Interviewer: What surface does this antibody Fv cover on its target, a DUF1987 domain-containing protein from a Bacteroidota bacterium?

Designer: A patch of helices and adjoining loops, mixing hydrophobic side chains with polar and charged ones. The structures and binding effects we discuss are all computational predictions, with no experimental measurements behind them.

Interviewer: The target sequence is: MELLRIESTKFTPGILLDPHTHVLEFYGFSLPENAIEFYDPVIHWIANYKNKILSMSAFPNIHVIFKFSYFNSSSLRKIIEIFGHFSELYHKGVPITISWQYDSEDLSMAESGKEIGEIAKIPVTLVAYN

The starting binder is: VH: QVQLVQSGAELKKPGASVKLSCKASGYTFTKYAMSWVKQATGQGLEWIGEIDSKYGVAYYNEKFKGRATLTADKSTSTAYMELRSLRSEDSAVYFCARFDLLSPKTIWGTGTTVTVSS VL: DIQMTQSPSSLSASVGDRVTITCKASDHILKFLAWYQQKPGQAPRLLISGASTLHTGVPSRFSGSGTGKDYTLTISSLQPEDFATYYCQQLFQLPLTFGGGTKVEIK

Folding the sequences together gives this model.
């Protein structure tokens, strides 16, 4: 399965999903004109990756990094869907960690990461920068 | 505490436009999107669209695309909906609402009655 | 678009009755479903969020359940103030969509 790379734009996030290092990164600004069109290919990749991991005889350590500067409500819906796949991995015994990075002055972003983790029932590590 | 206060009732003729307002108080306006919902008399609820109040990007139900325009003024914490080329079937109560996925913090506005009659 | 099919469209019940209202989504909505109560001339009132979370100040006789596409609102013992119209709403995908409503009337 191939690495997924999407370059960030002014209105869409950068995404780097590396199935060989098991480092999955989401960053930048998420205000897409069509969140379904932008995120559904990403979600499809993640679903396939999840199934591949679950078929392995030994689970790798998976590291997921979120570093959004902003995301709108349509993006939030897709982010929660993505977390659903990570939650399934977590509850099936895969050693997966989620780092939610936020500007120390953006306490609302930190709260969002905490709330998404609670909804999806997966631990989220909040990491301040600056 | 948290309130969405809407503008008063409107009486319009067919072909006119109307611009409704929804003033938010008691929370950080730019943290949440604002939705608009139509309810014709004795009818169900129909979502018109939502606007990202921080960046002003709007998303519309296809049924209203081209006729409805959503805007937001961050400096007054006020959202607006303009509906053009009014017809009698546009007679309804229009609500603004703040729908929140992350917690049970949904807030409905007071509603604005729009009557379109010749 | 995700269609919400709510049933029944109306029902007659007596005080003390158990009332069950259902919503079926045309696709999975991952429990992003709200239930509202609306009385004539008023804005809708939030009862249940996240399919099953009781909103603050809502009596415990109201409960919500469901997963995937199938969701239920239950009123365990109907009270005089519960005669109203009830709506479900999915919040999972735009456009947001509501069920057609269930009018609960006194028998």
């Amino acid at each position: 399965m191939e690495l997924l790379r999407i370059e960030s734009t002014k209105f869409t996030p950068g995404i780097l999903l590396d199935p060989h290092t098991h480092v999955l990164e989401f960053y930048g600004f998420s205000l897409p004109e069509n969140a379904i069109e932008f995120y559904d290919p990403v979600i499809h990749w993640i679903a396939n990756y999840k199934n591949k991991i679950l078929s392995m005889s030994a689970f790798p350590n998976i590291h997921v990094i979120f570093k959004f500067s902003y995301f709108n409500s349509s993006s939030l819906r897709k982010i929660i869907e993505i977390f659903g796949h990570f939650s399934e991995l977590y509850h099936k015994g895969v050693p997966i960690t989620i780092s939610w990075q936020y500007d120390s002055e953006d306490l609302s972003m930190a709260e969002s990461g905490k709330e998404i983790g609670e909804i999806a029932k997966i631990p989220v590590t909040l990491v301040a920068y600056n | 505490q948290v309130q969405l206060v809407q503008s008063g009732a409107e009486l319009k003729k067919p072909g006119a436009s109307v611009k409704l307002s929804c003033k938010a108080s008691g929370y950080t306006f730019t943290k949440y999107a604002m939705s608009w919902v139509k309810q014709a008399t004795g009818q169900g609820l129909e979502w018109i669209g939502e606007i990202d109040s921080k960046y002003g990007v709007a998303y519309y139900n296809e049924k209203f695309k081209g006729r409805a325009t959503l805007t937001a003024d961050k400096s007054t914490s006020t959202a607006y909906m303009e509906l053009r080329s009014l017809r009698s079937e546009d007679s309804a109560v229009y609500f603004c609402a703040r729908f929140d996925l992350l917690s049970p913090k949904t807030i409905w506005g007071t509603g604005t009655t729009v009557t379109v009659s010749s | 678009d995700i269609q919400m099919t709510q049933s029944p469209s109306s029902l007659s019940a007596s005080v003390g009755d158990r009332v069950t209202i259902t919503c079926k989504a045309s696709d999975h909505i991952l429990k992003f479903l709200a239930w509202y109560q609306q009385k004539p001339g008023q804005a809708p009132r939030l009862l249940i969020s996240g399919a099953s979370t009781l909103h603050t100040g809502v009596p415990s006789r109201f409960s919500g359940s469901g997963t995937g596409k199938d969701y239920t609102l239950t009123i365990s013992s109907l009270q005089p103030e519960d005669f109203a119209t009830y709506y479900c709403q999915q919040l999972f995908q735009l456009p947001l969509t509501f069920g057609g409503g269930t009018k609960v009337e006194i028998k």

How do we tell the residues apart?

Designer: Binder residues carry HC or LC, for heavy or light chain, and unmarked residues are the target's. Numbering is sequential along each chain. Each trial is compared with the template, the best design so far.

Interviewer: HC Leu102, in CDR-H3, rests against Leu76, Ser112, Glu115 and Ile119. Does HC p.Leu102Phe make the binder less effective in the predictions?

Designer: Yes, less effective. The ring reaches Ile116 but gives up Ser112. Phenylalanine is hydrophobic too, so the difficulty may be its shape.

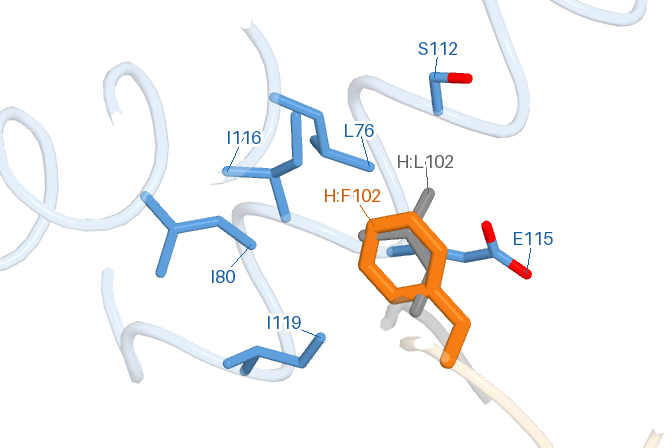
HC p.Leu102Phe beside Leu76, Ser112, Glu115, Ile116 and Ile119, with the old side chain gray, the new one orange and target residues blue. These views use one predicted model apiece and draw its polar contacts as dashes; only those that persist from model to model count as bonds in the text.

Interviewer: HC Asp52, in CDR-H2, touches Leu31 and Tyr70 and hydrogen-bonds to the latter. What does HC p.Asp52Asn do to the modelled strength of the complex?

Designer: Weakens it greatly. Asparagine keeps only Leu31, and the binder shifts. New contacts form elsewhere, but HC Lys54 leaves Tyr70, HC Glu50 loses its bond to Ser73, and HC Leu101 leaves Arg77. The carboxylate, a stronger hydrogen-bond acceptor than an amide, may help fix the pose.

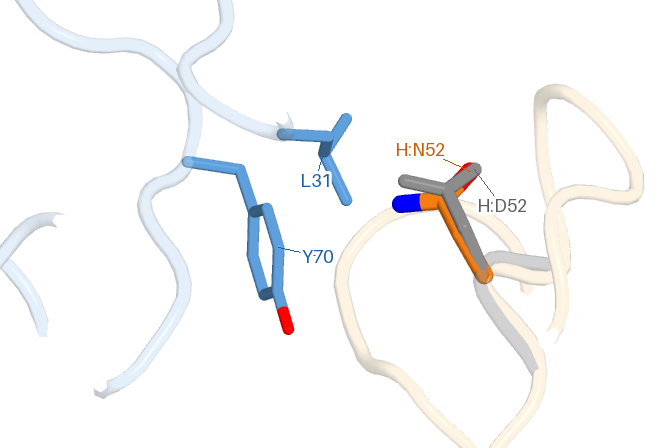
HC p.Asp52Asn with Leu31 and Tyr70, the old binder overlaid on the new pose.

Interviewer: Back to HC Leu102, against Leu76, Ser112, Glu115 and Ile119. What's HC p.Leu102Tyr likely to do to binding?

Designer: Likely diminish it sharply. Tyrosine hydrogen-bonds to Glu115 and keeps Leu76 and Ile119, but loses Ser112. Since it fares worse than phenylalanine, fitting a hydroxyl here probably costs more than the bond returns.

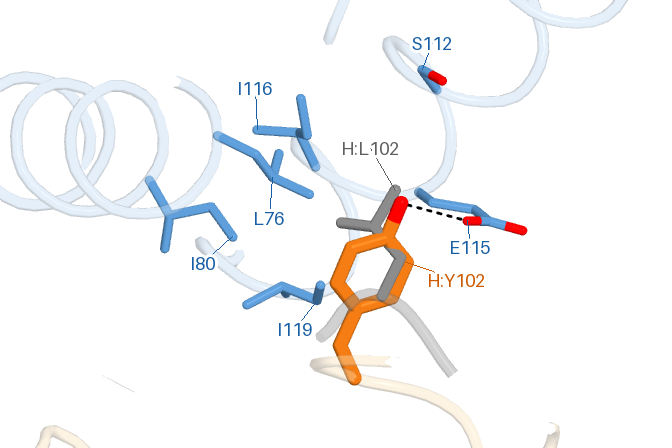
HC p.Leu102Tyr among Leu76, Ser112, Glu115 and Ile119.

Interviewer: HC Tyr55, in CDR-H2, lies against Phe29, Leu31 and Tyr70. Is predicted binding better after HC p.Tyr55Lys, or not?

Designer: Not. It's much worse, and the complex has no reliable pose to inspect. A flexible, charged side chain is presumably a poor substitute for a ring among these aromatic and hydrophobic neighbours.

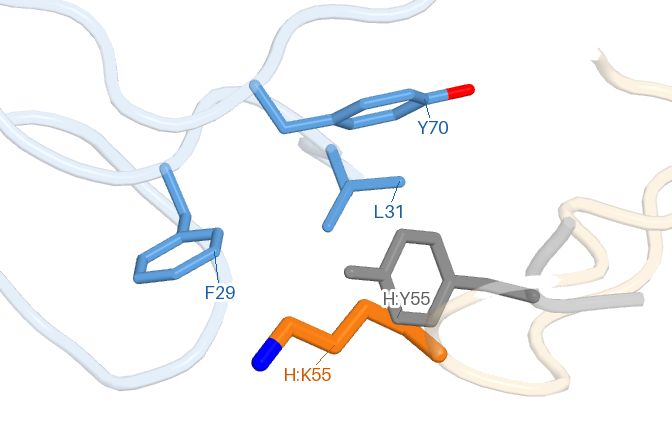
HC p.Tyr55Lys with Phe29, Leu31 and Tyr70.

Interviewer: HC Leu101, in CDR-H3, contacts Leu76 and Arg77. Is HC p.Leu101Gln expected to render the binder less effective?

Designer: Yes, less effective. Glutamine only grazes Ser73 and Leu76. That suggests a need for nonpolar contact, which even arginine can offer along its carbon stem.

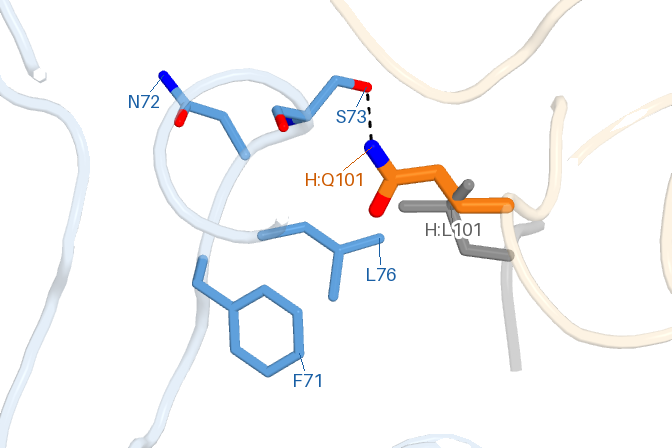
HC p.Leu101Gln near Ser73 and Leu76, the old binder overlaid on the new pose.

Interviewer: LC Gln93, in CDR-L3, just brushes Ile36, Arg77 and Lys78. What does LC p.Gln93Tyr do to the complex's predicted strength?

Designer: Strengthens it, so this becomes the template. Tyrosine itself only skims Arg77 and Glu81, but neighbouring LC Phe92 gains contact with Ile80. The benefit may be indirect, through the way the loop sits.

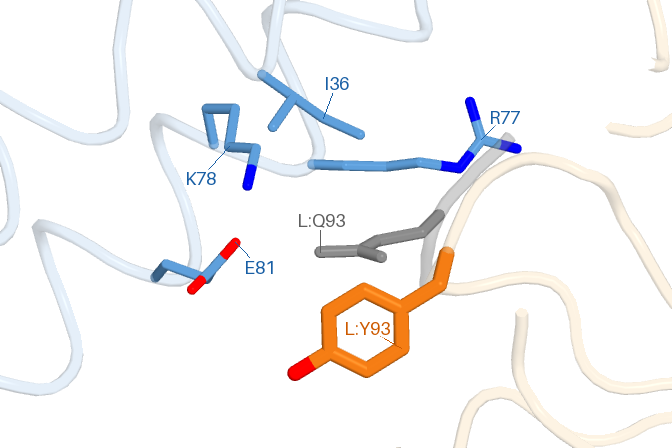
LC p.Gln93Tyr near Ile36, Arg77, Lys78 and Glu81.

Interviewer: In this template, HC Leu102 touches Leu76, Ser112 and Glu115. What's HC p.Leu102Phe likely to do now?

Designer: Likely nothing, so leucine stays. The ring again loses Ser112, while adding Ile116 and Ile119. The earlier penalty seems to depend on the surrounding design, though the contacts don't show why.

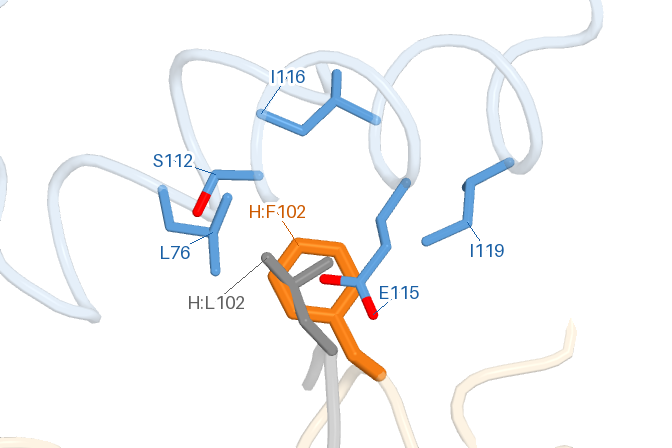
HC p.Leu102Phe with Leu76, Ser112, Glu115, Ile116 and Ile119.

Interviewer: LC Leu96, in CDR-L3, makes only slight contact with Arg77. Is modelled binding better after LC p.Leu96Trp, or not?

Designer: Not. It's far worse, with no dependable placement of the binder. This position usually lies where the antibody chains meet, so a large ring might disturb the loops around it.

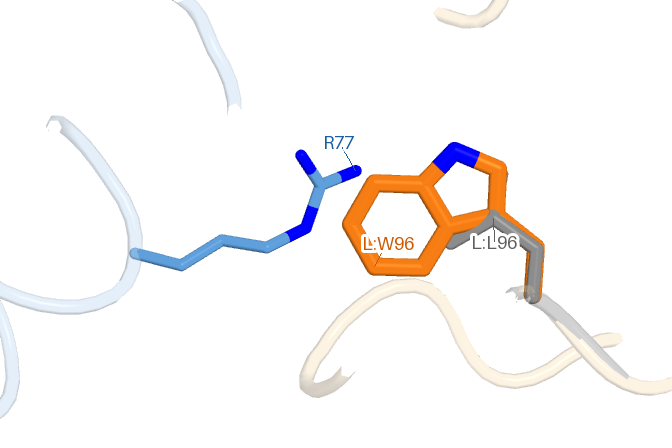
LC p.Leu96Trp near Arg77, the variant overlaid on the earlier design's pose.

Interviewer: HC Asp52 now hydrogen-bonds to Tyr70 and rests against it and Asn72. Does HC p.Asp52Glu make the binder less effective, as modelled?

Designer: Yes, less effective. Glutamate keeps Asn72 and bonds to Ser73's side chain and backbone, but abandons Tyr70. The charge is unchanged, so length appears to matter too.

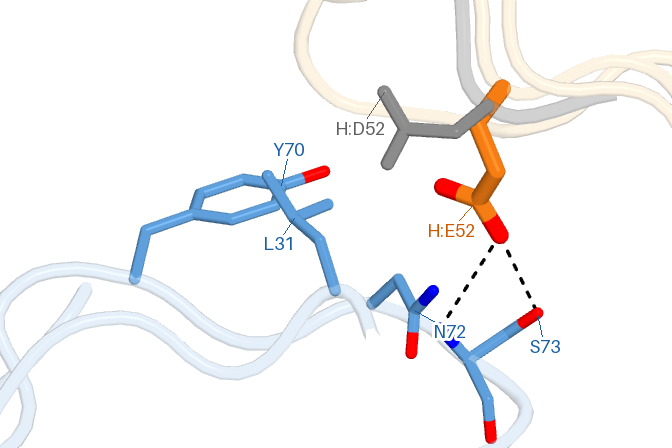
HC p.Asp52Glu with Tyr70, Asn72 and Ser73.

Interviewer: Take that same aspartate, beside Tyr70 and Asn72. What does HC p.Asp52Pro do to the computed strength of the complex?

Designer: Weakens it severely, leaving the pose uncertain. Proline's side chain cannot hydrogen-bond to Tyr70, and its ring constrains the backbone. Either could contribute.

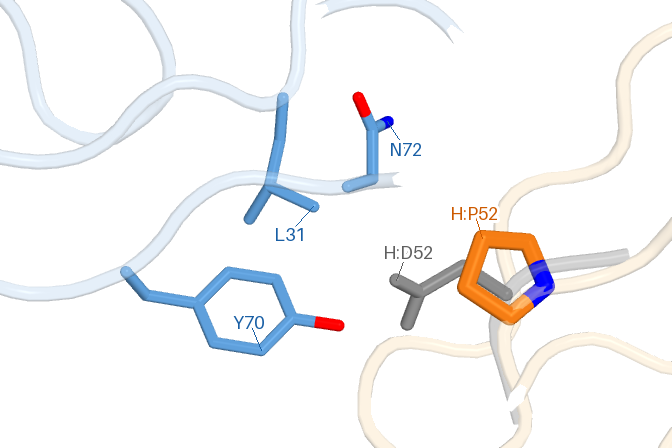
HC p.Asp52Pro near Leu31, Tyr70 and Asn72, the variant overlaid on the earlier design's pose.

Interviewer: HC Ala33, in CDR-H1, hardly reaches Ser73. What's HC p.Ala33Pro likely to do to binding?

Designer: Likely nothing. Proline settles against Ser73, and HC Leu101 picks up Leu76, but these added contacts apparently count for little. The template keeps alanine.

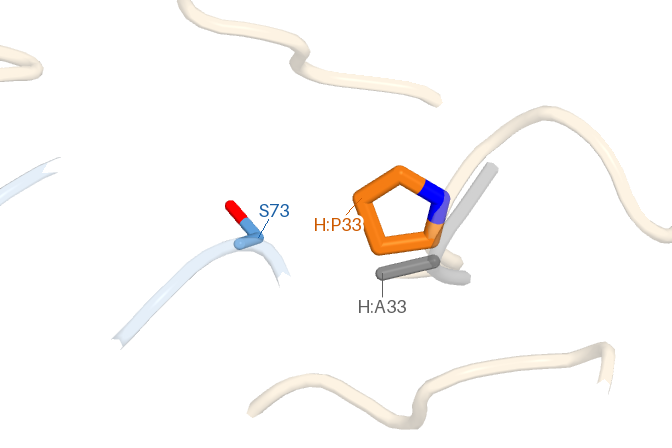
HC p.Ala33Pro beside Ser73.

Interviewer: HC Tyr59, in CDR-H2, only grazes Glu33 and Asn34 in this template. Is predicted binding better after HC p.Tyr59Gln, or not?

Designer: Better, yes, and the mutation joins the template. Glutamine hydrogen-bonds to the backbone of Pro32, Glu33 and Ala35 and lies against Ser74. Its flexible amide can both donate and accept hydrogen bonds, which probably suits this stretch of backbone better than a rigid ring.

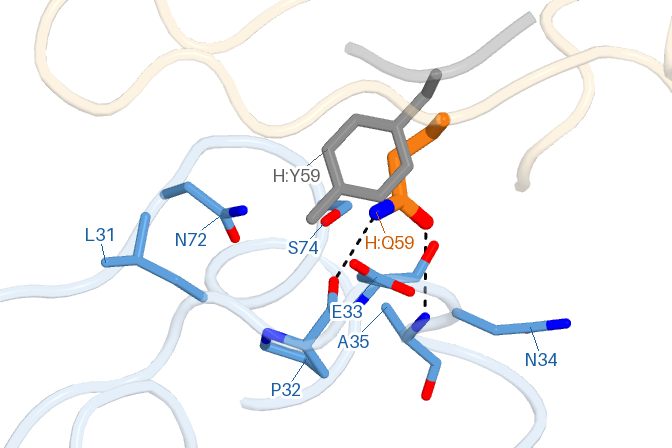
HC p.Tyr59Gln with Pro32, Glu33, Asn34, Ala35 and Ser74.

Interviewer: LC Tyr93 now just brushes Glu81. Is LC p.Tyr93Asn predicted to leave the binder less effective?

Designer: Yes, much less. Asparagine skims Arg77, and LC Phe92 loses Ile80. That contact arrives with tyrosine and leaves with it, supporting the idea that the ring helps position its neighbour.

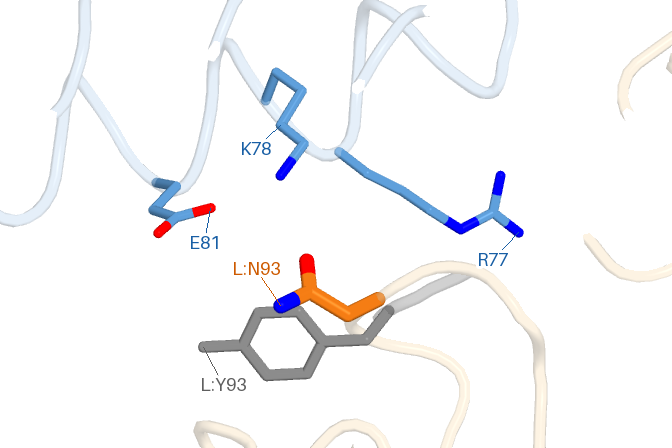
LC p.Tyr93Asn near Arg77, Lys78 and Glu81.

Interviewer: LC Leu96 still has its light contact with Arg77. What does LC p.Leu96Phe do to the modelled complex's strength?

Designer: Weakens it greatly, and no trustworthy pose emerges. With both phenylalanine and tryptophan faring badly, I infer there is little room for a ring, although the target contacts can't establish that.

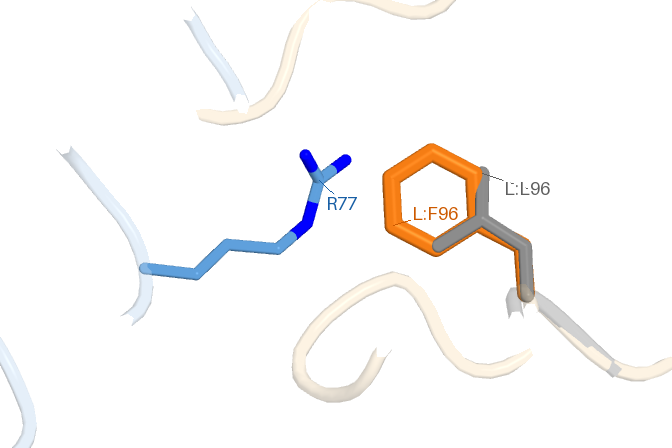
LC p.Leu96Phe near Arg77, the variant overlaid on the earlier design's pose.

Interviewer: LC Phe32, in CDR-L1, covers Ile80 and Ile119. What's LC p.Phe32Val likely to do to binding?

Designer: Likely diminish it greatly. Valine holds no lasting contact with the target, presumably being too short to span the isoleucines. LC Lys31 also ends up near the like-charged Lys121, while HC Asp52 stops resting against Tyr70 and HC Gln59 loses its bond to Pro32.

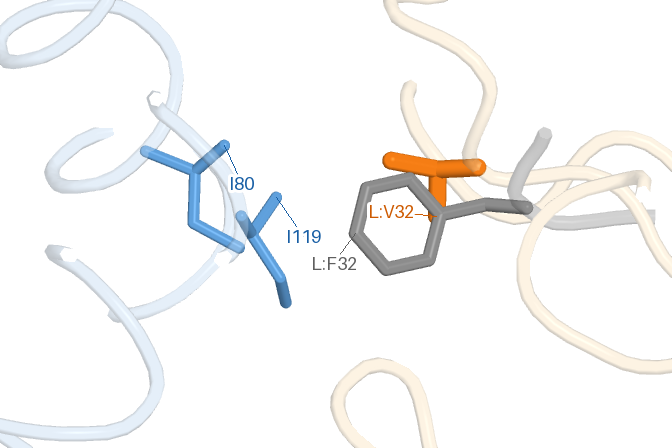
LC p.Phe32Val with Ile80 and Ile119.

Interviewer: HC Glu50, in CDR-H2, forms a salt bridge with Arg77 in this template. Is computed binding better after HC p.Glu50Ser, or not?

Designer: Not. It's worse. Serine makes no consistent contact with the target. It is short and uncharged, so the lost salt bridge is the probable cause.

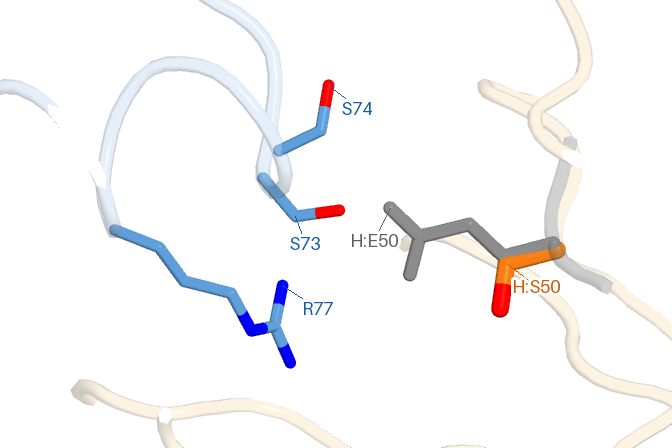
HC p.Glu50Ser near Ser73, Ser74 and Arg77.

Interviewer: HC Leu101 rests against Arg77 as well. Does HC p.Leu101Glu render the binder less effective in the predictions?

Designer: Yes, far less. Glutamate keeps that contact, adds a salt bridge to Arg77 and hydrogen-bonds to Ser73, so the contacts alone don't explain the drop. Stripping water from a charged group may cost more than those bonds repay. Glutamine's result also points toward a nonpolar preference.

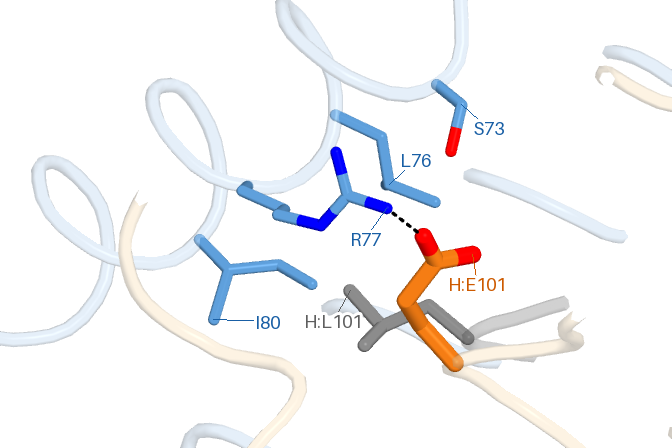
HC p.Leu101Glu with Ser73, Leu76, Arg77 and Ile80.

Interviewer: Which design comes out best overall?

Designer: The one carrying LC p.Gln93Tyr + HC p.Tyr59Gln. Its predicted binding is far better than the starting design's, and its interface is modelled with confidence.

Its sequence is: VH: QVQLVQSGAELKKPGASVKLSCKASGYTFTKYAMSWVKQATGQGLEWIGEIDSKYGVAQYNEKFKGRATLTADKSTSTAYMELRSLRSEDSAVYFCARFDLLSPKTIWGTGTTVTVSS VL: DIQMTQSPSSLSASVGDRVTITCKASDHILKFLAWYQQKPGQAPRLLISGASTLHTGVPSRFSGSGTGKDYTLTISSLQPEDFATYYCQQLFYLPLTFGGGTKVEIK

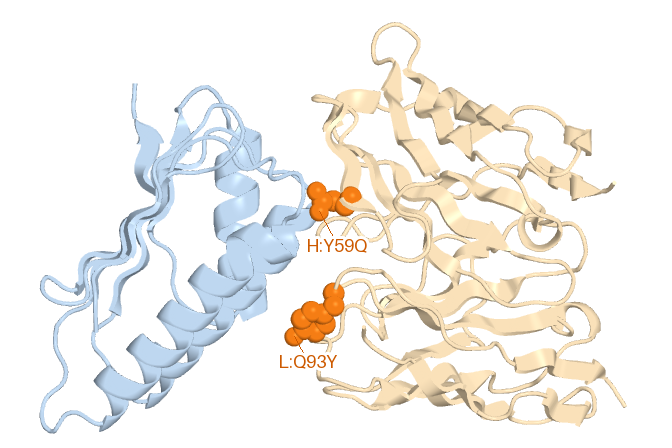
The whole final complex, with the target pale blue, the binder pale orange and the side chains that differ from the start as orange spheres.

Interviewer: So what does this target want from a binder?

Designer: Along the loops, the predictions favor a short carboxylate at HC 52 bonding to Tyr70, a ring at HC 55 against Leu31 and Tyr70, and glutamine at HC 59 to meet the backbone from Pro32 to Ala35.

On the helices, they favor glutamate at HC 50 paired with Arg77, but nonpolar leucine at HC 101 against that same arginine. Leucine suits HC 102 beside Leu76, where phenylalanine at best matches it. Ile80 and Ile119 call for a large hydrophobic side chain such as LC Phe32, and tyrosine at LC 93 seems to help LC Phe92 reach Ile80.

They disfavor aromatic rings at LC 96, polar replacements at HC 101, tyrosine at HC 102, lysine at HC 55, shrinking LC 32 or LC 93, and replacing HC Asp52 even with a close relative. An extra hydrogen bond or salt bridge is no guarantee of better predicted binding, because the side chain making it must also suit its surroundings.